Side-chain preferences of a nanobody against a DUF3168 domain-containing protein

The site on this DUF3168 domain-containing protein posed a problem of mixed chemistry. Its strands presented aliphatic and aromatic side chains among charged ones, with a glycine-containing, acidic loop and a short helix nearby. A binder had to cover the nonpolar patches without burying charges that lacked partners.

The target sequence was: MSIRESIANNLVDTLQAVITPVNIKYVTREPFDFAKLSSAQFPAILVRSAGEDREDSSIGGSITQRMATINYDLICYVKGSVIDTARNNIIAAIEDGLDVDRSRGGFALDTQITQVEIDEGSIDPVGGVIITVRVLYQYNRGAT

The starting nanobody (VHH) sequence was: EVQLVESGGGLVQAGGSLRLSCVASGITFYRYKRAWYRQPPGNERDWVATIKGDKTDYADSVKGRFTVSRDNAKNTLYLQMNSLEPEDTATYYCWDELYEIWGQGTLVTVSS

Predicted starting complex, target first:
Amino acid sequence: MSIRESIANNLVDTLQAVITPVNIKYVTREPFDFAKLSSAQFPAILVRSAGEDREDSSIGGSITQRMATINYDLICYVKGSVIDTARNNIIAAIEDGLDVDRSRGGFALDTQITQVEIDEGSIDPVGGVIITVRVLYQYNRGAT
Amino acid sequence: EVQLVESGGGLVQAGGSLRLSCVASGITFYRYKRAWYRQPPGNERDWVATIKGDKTDYADSVKGRFTVSRDNAKNTLYLQMNSLEPEDTATYYCWDELYEIWGQGTLVTVSS
Repeated sequence: MSIRESIANNLVDTLQAVITPVNIKYVTREPFDFAKLSSAQFPAILVRSAGEDREDSSIGGSITQRMATINYDLICYVKGSVIDTARNNIIAAIEDGLDVDRSRGGFALDTQITQVEIDEGSIDPVGGVIITVRVLYQYNRGAT
Repeated sequence: EVQLVESGGGLVQAGGSLRLSCVASGITFYRYKRAWYRQPPGNERDWVATIKGDKTDYADSVKGRFTVSRDNAKNTLYLQMNSLEPEDTATYYCWDELYEIWGQGTLVTVSS
């Protein structure tokens, strides 16, 4: 299993385990139609790869180590009597959940939330948030 | 289910203008691409224009004549087509990157 695959699996498992301040009900890497979800499946999160940057670790002349930064979009669908509160709650839940172990189970050096975008118009009663997560990891050249 | 519905196609004389609309029944986000493609009769679907955030990009054949824009509060994507030529005749489709879906298309016919 590649480091990238292990990180993605860790993200799903980590988010699925979050119960505060909101219980994250459904986390997947497979695209879904939020309109087909039952109310019991909200909040729901799609974990989607959003690109990767790579560079040499460079120190000591070792050509065997490189650094990579993977970006993920966490596309979140929320319901609530006040949609903006529901958005704020899922943001807090994800931030707190990911901070428990920033190493992604030892596969990464760090995990950071780098951007939060709210939808520009909800489809009542569902609101949306995209959280961009940057994961920094190190790998041996040729071992990706 | 999330759908894209295009409208605004029709018959227009060369040199004329049309404005196409594409309404999404799902939540849309600023950062994801939305695009217009077209399929001339008997040909493959060709890219026309893309909008992502504030950035727009156009196929060379339409640059300067077509303008893509969006009204996110209405979940609507627009294509303003000016100085239409007979070679612009096609079924126009919108595409949404987030849902990875196509609309049903709207036919534009430009007569000489």

Residues were numbered sequentially along each chain, not by an antibody scheme. All structures and changes in binding were computed, and none was checked by measurement.

In the starting model, the binder's CDR1 loop, including Ile27 through Tyr32, lay along the target's strands and acidic loop. Binder Val2 and CDR3 residue Tyr99 met target Phe34, while CDR3 also reached target Arg48. Each round mutated the best design so far and was compared with it.

In round 1, binding after p.Ile27Met/p.Thr28Asn was predicted to be worse than that of the starting design. Binder Ile27 had nestled among target Phe34, Tyr77, Ile123 and neighbouring loop residues, while Thr28 only grazed the loop. The variant could not be placed reliably, so its contacts were unknown. Flexible methionine may have fitted this hollow less well, but the mutations were not separated.

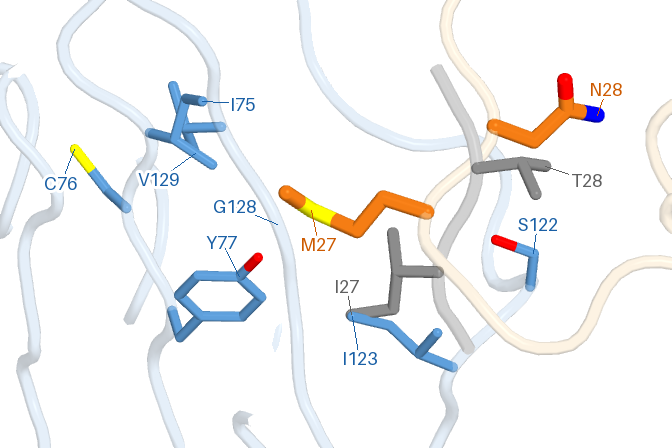
p.Ile27Met/p.Thr28Asn near target Tyr77, Ser122 and Ile123, with old side chains in gray, new ones in orange and target residues in blue. Only one of the repeated predictions is pictured each time, with dashes for its possible hydrogen bonds; only those that persist from model to model count as bonds in the text.

The round 2 variant, p.Arg31Glu/p.Glu97Ile/p.Leu98Phe, was predicted to destabilize binding. Binder Arg31 had formed salt bridges with target Asp73 and Glu117, and the Leu98 backbone had hydrogen-bonded to target Arg48, which Glu97 brushed. No dependable complex emerged. Placing glutamate between carboxylates plausibly caused repulsion, although the CDR3 mutations could also have contributed.

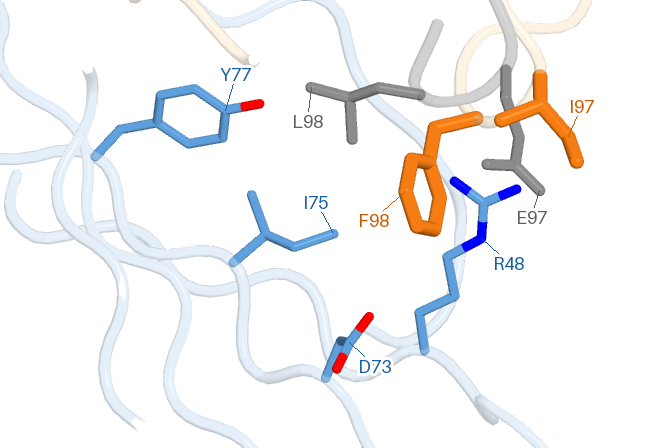
p.Leu98Phe/p.Glu97Ile, overlaid on the earlier design's pose, near target Arg48, Ile75 and Tyr77.

In round 3, p.Leu98Tyr/p.Tyr99Ile was modelled as a probable impairment. The mutations put a ring at the binder position beside target Arg48 and removed the ring that had rested against target Phe34. The variant's orientation was uncertain, leaving the cause open.

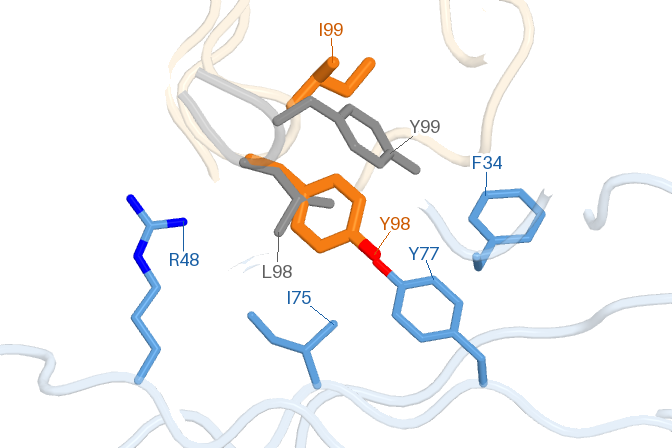
p.Leu98Tyr/p.Tyr99Ile, overlaid on the earlier design's pose, near target Phe34, Arg48 and Ile75.

In round 4, the predicted interaction suffered with p.Phe29Leu/p.Arg31Gln. Binder Phe29 had covered target Glu117 to Asp119 and Gly128 to Ile130, and Arg31 had paired with the nearby acids. No reliable arrangement was found, perhaps because leucine covered less strand surface and neutral glutamine could not form salt bridges.

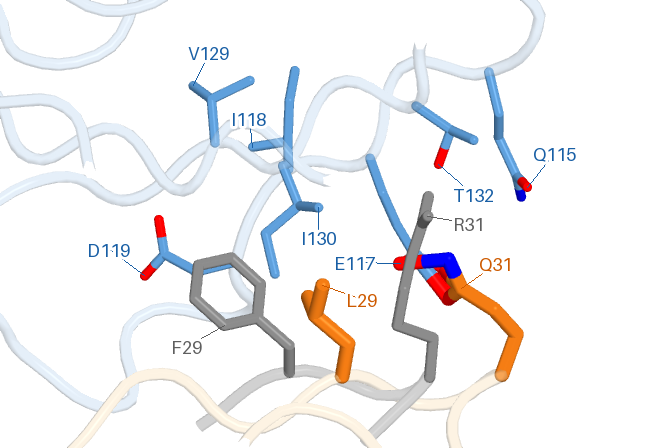
p.Phe29Leu/p.Arg31Gln near target Glu117, Ile118, Val129 and Ile130.

Binding after p.Ile27Phe/p.Tyr99Phe, in round 5, was also predicted to be worse, and the complex was poorly defined. A rigid ring may have been too bulky for the hollow that held binder Ile27. The other mutation only removed a hydroxyl from the ring beside target Phe34.

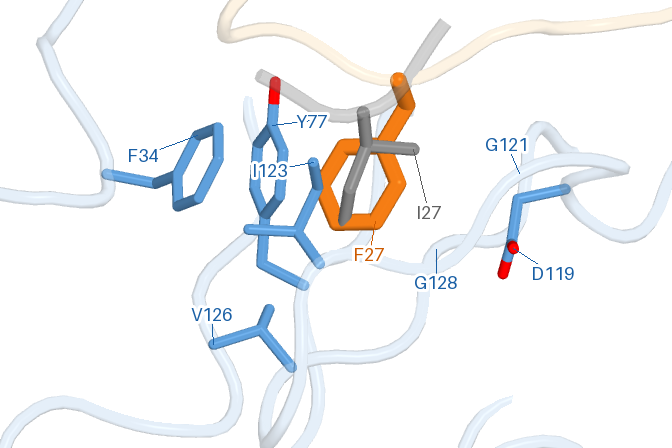
p.Ile27Phe near target Phe34, Tyr77, Ile123 and Val126.

Round 6 introduced p.Tyr32Phe/p.Tyr99Phe, which was computed to be destabilizing. Binder Tyr32 had hydrogen-bonded to target Asp73 while lying against target Ile75 and Ile130. Phenylalanine lacked the hydroxyl for that bond, a possible reason why no trustworthy model resulted, though Tyr99 lost its hydroxyl too. The starting design remained the best design so far.

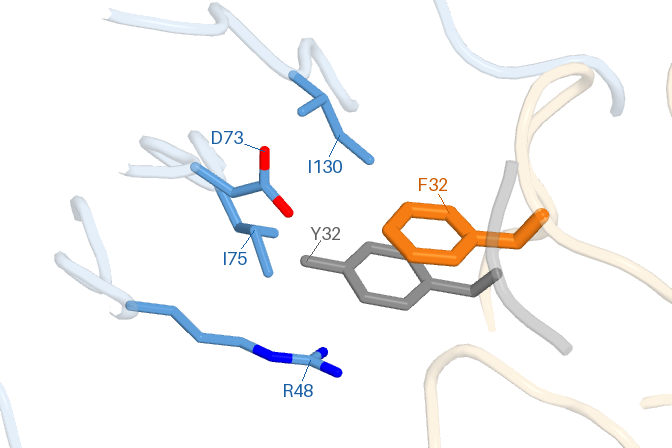
p.Tyr32Phe near target Asp73, Ile75 and Ile130.

In round 7, p.Gly26Ser/p.Tyr30Leu was a probable improvement in the prediction. Binder Ser26 touched the target only lightly, as glycine had. Tyr30 had lain against target Glu120 and bonded through its backbone to target Glu117, whereas Leu30 held no lasting contact. Elsewhere, binder Val2 gained contact with target Asp33, and Phe29 traded target Glu117 and Ile118 for Tyr77. These shifts did not clearly explain the gain. Both mutations were carried forward.

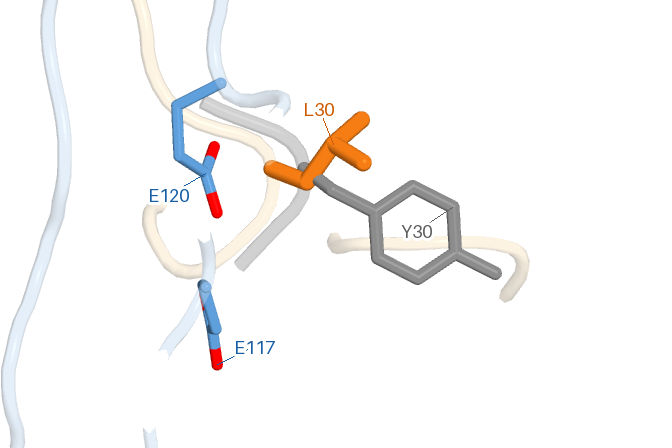
p.Tyr30Leu near target Glu117 and Glu120.

In round 8, the predicted interaction was essentially unaffected by p.Arg31Lys/p.Lys52Arg. Binder Lys31 kept the salt bridge to target Asp73 but not that to Glu117, and hydrogen-bonded to target Thr132 and, through its backbone, to Glu117. Binder Thr28 gained backbone bonds to target Glu120 and Gly121, while Phe29 left target Tyr77. Position 52, in CDR2, stayed clear of the target. Gains and losses apparently balanced, and neither mutation was kept.

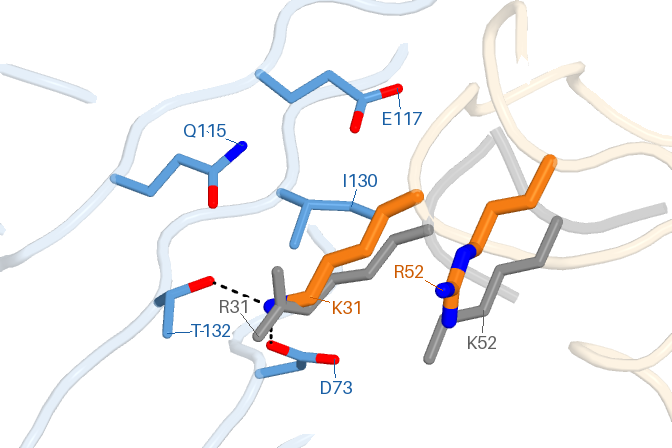
p.Arg31Lys/p.Lys52Arg, with target Asp73, Glu117 and Thr132.

Binding after p.Glu97Arg/p.Leu98Asn, in round 9, was predicted to be far worse. Both original binder residues had made backbone hydrogen bonds to target Arg48, and Leu98 had also leaned on target Arg48 and Ile75. The variant had no well-defined placement. Arginine may have been repelled by target Arg48, and asparagine offered little nonpolar surface to Ile75.

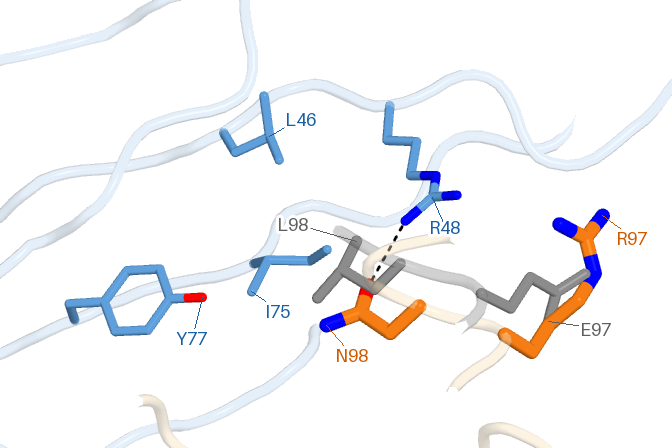
p.Leu98Asn/p.Glu97Arg near target Arg48, Ile75 and Tyr77.

The round 10 variant, p.Arg31Lys/p.Tyr99Val, was predicted to stabilize binding. Binder Lys31 and Thr28 made the same bonds as in round 8. Tyr99 had by then been hydrogen-bonded to target Tyr77, whereas Val99 made no persistent contact, and binder Val2 now rested on target Phe34. The contrast with round 8 hinted that the smaller residue 99 helped the binder settle, but that mutation was never tested alone. This variant became the best design so far.

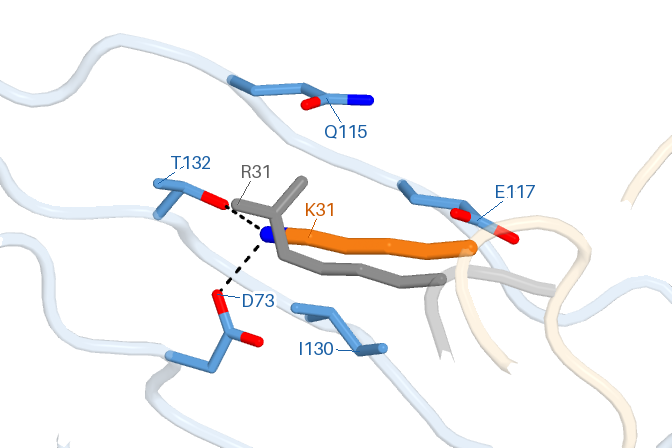
p.Arg31Lys near target Asp73, Glu117, Ile130 and Thr132.

In round 11, p.Lys52Arg/p.Asp57Glu was a probable wash for predicted binding. Neither CDR2 position engaged the target before or after, and both mutations conserved charge, which likely explained the result. They were not retained.

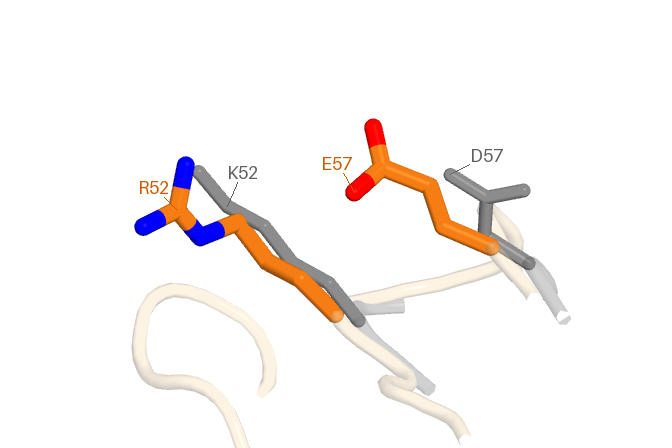
p.Lys52Arg/p.Asp57Glu, with no target residue close enough to be drawn.

In round 12, the predicted interaction suffered greatly with p.Ser26Gly/p.Leu30Arg. In the best design so far, binder Leu30 had come to lie against target Glu120, with a backbone bond to target Glu117. Arg30 kept only that bond and formed no salt bridge despite the nearby acids. Position 26 remained marginal, but binder Glu1 and Val2 lost their packing against target Lys36, Asp33 and Phe34, suggesting that the effect spread beyond CDR1.

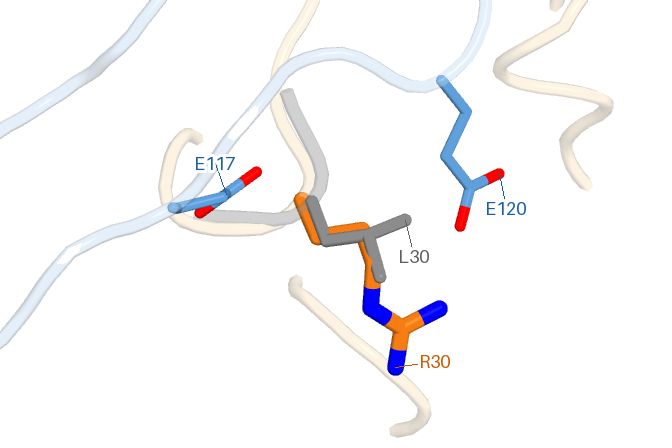
p.Leu30Arg near target Glu117 and Glu120.

Binding after p.Thr28Ile/p.Leu98Gln, in round 13, was predicted to be far worse. Binder Ile28 lost the backbone bonds to target Glu120 and Gly121 and merely skimmed Asp119. Gln98 kept the backbone bond to target Arg48 but no longer covered Ile75. Because the lost bonds belonged to the main chain, the larger side chain at 28 may have acted by displacing the loop.

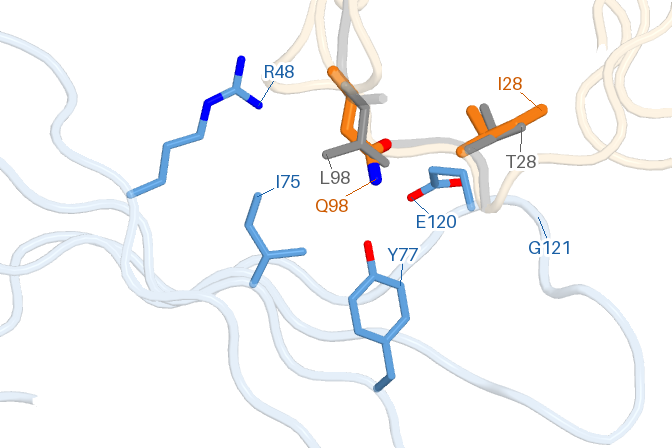
p.Leu98Gln/p.Thr28Ile near target Arg48, Ile75, Glu120 and Gly121.

Round 14 introduced p.Ile27Ser/p.Leu98Phe, which was computed to be strongly destabilizing and gave no credible complex. Small, polar serine probably left the hollow between target Phe34, Tyr77 and Ile123 underfilled. Phenylalanine also replaced the binder leucine covering target Ile75, so the loss could not be assigned to one site.

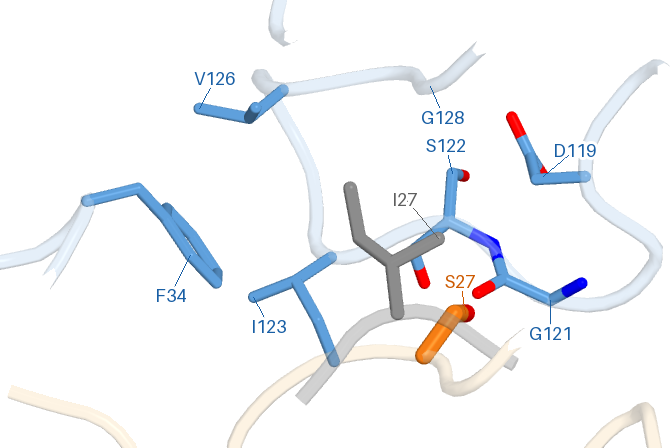
p.Ile27Ser, overlaid on the earlier design's pose, near target Phe34, Ile123 and Val126.

In round 15, p.Leu30Lys/p.Leu98Phe was modelled as a probable and large impairment. Binder Lys30, like arginine before it, kept the backbone bond to target Glu117 but lost contact with Glu120. Phe98 preserved leucine's contacts and added packing against target Arg48, yet binder Val2 let go of target Asp33 and Phe34. Extra local contact apparently did not offset the losses elsewhere.

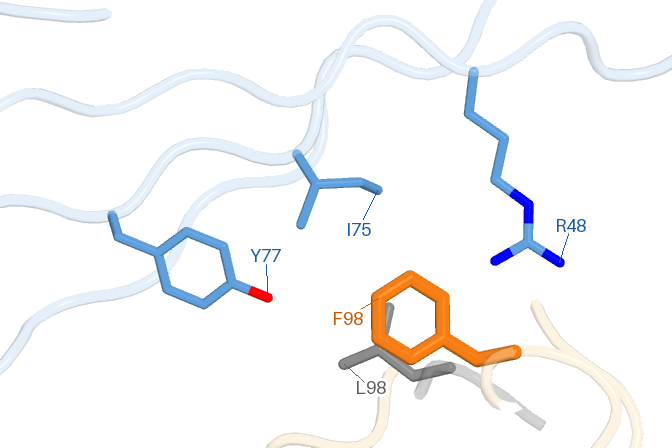
p.Leu98Phe near target Arg48, Ile75 and Tyr77.

In round 16, the predicted interaction suffered heavily with p.Thr28Leu/p.Leu30Arg/p.Lys31Arg. Binder Arg31 regained the salt bridge to target Glu117, but Leu28 lost the backbone bonds to target Glu120 and Gly121, and Arg30 kept only glancing contacts. The loop pairing may have mattered more than the added salt bridge. The round 10 variant remained the best design so far.

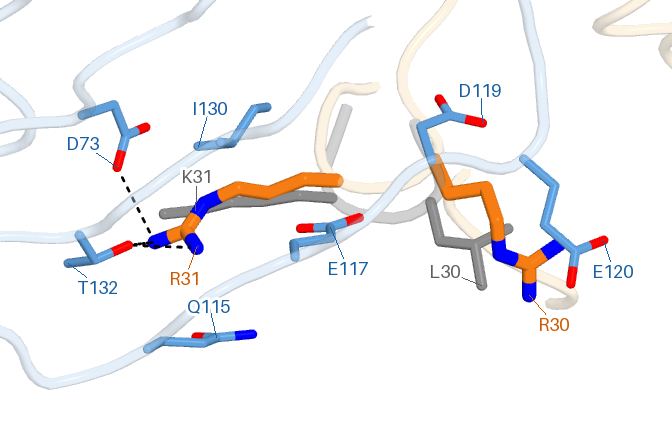
p.Lys31Arg/p.Leu30Arg near target Asp73, Glu117 and Glu120.

Binding after p.Ile27Leu/p.Lys55Glu/p.Asp57Glu, in round 17, was predicted to be better. Binder Leu27 touched less of the target than isoleucine had, retaining Tyr77, Ser122, Ile123 and Gly127. Binder Tyr32 gained a hydrogen bond to target Arg48, while Lys31 lost contact with target Ile130. Neither CDR2 residue held the target. A better leucine fit or a longer-range charge effect was possible, but the contacts did not settle the matter. All three mutations were carried forward.

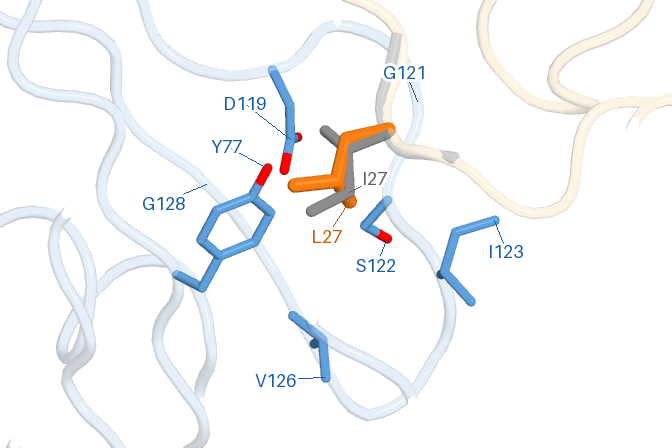
p.Ile27Leu near target Tyr77, Ile123 and Val126.

The round 18 variant, p.Ser26Gly/p.Tyr32Asp/p.Leu98Asn, was predicted to be strongly destabilizing and was not kept. Binder Ser26 had been peripheral, but Tyr32 had linked target Arg48 and Asp73 while resting on Ile130, and Leu98 had covered target Ile75. The complex could not be modelled with confidence. Aspartate may have been repelled by target Asp73, and both it and asparagine removed nonpolar cover.

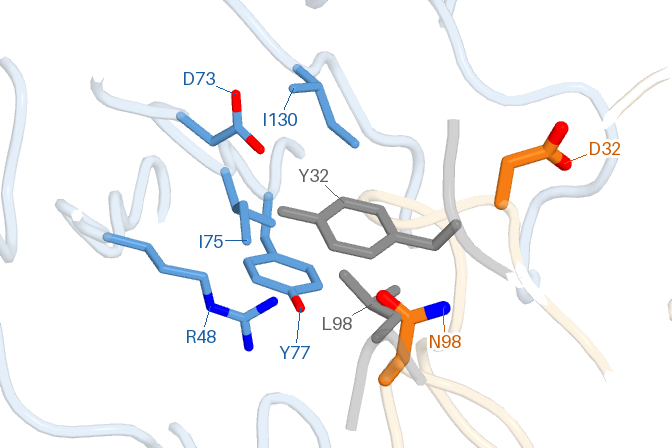
p.Tyr32Asp/p.Leu98Asn, overlaid on the earlier design's pose, near target Arg48, Asp73, Ile75 and Ile130.

The best design overall came from round 17 and carried p.Gly26Ser/p.Ile27Leu/p.Tyr30Leu/p.Arg31Lys/p.Lys55Glu/p.Asp57Glu/p.Tyr99Val. Its predicted binding was far better than that of the start, and its interface was modelled with confidence.

Its sequence was: EVQLVESGGGLVQAGGSLRLSCVASSLTFLKYKRAWYRQPPGNERDWVATIKGDETEYADSVKGRFTVSRDNAKNTLYLQMNSLEPEDTATYYCWDELVEIWGQGTLVTVSS

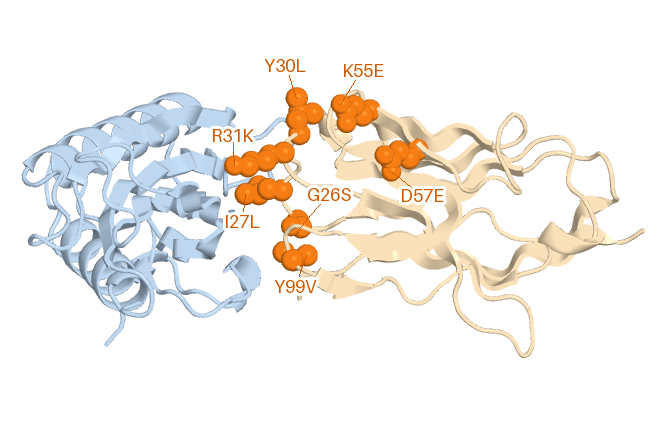
The final complex, with the target in pale blue, the binder in pale orange and side chains that differ from the start as orange spheres.

Because mutations came in groups, the preferences at single positions were inferred. The predictions favored an interface carried by binder CDR1: a branched aliphatic residue at 27 beside target Tyr77 and Ile123, threonine at 28 with its backbone paired to target Glu120 and Gly121, and phenylalanine at 29 across the strands. They favored uncharged leucine at 30, lysine or arginine at 31 facing target Asp73, and tyrosine at 32 bonding to target Asp73 and Arg48. Outside CDR1, Leu98 covered target Ile75 and Val2 held target Asp33 and Phe34, while position 99 accepted a small residue and CDR2 tolerated conservative changes.

The predictions disfavored variants with methionine, phenylalanine or serine at 27, larger aliphatic residues at 28, a positive charge at 30, loss of the positive charge at 31, loss of tyrosine at 32, or aromatic or polar replacements for Leu98. Overall, they favored close-fitting nonpolar side chains and intact backbone pairing, with positive charge placed where it could pair with target Asp73.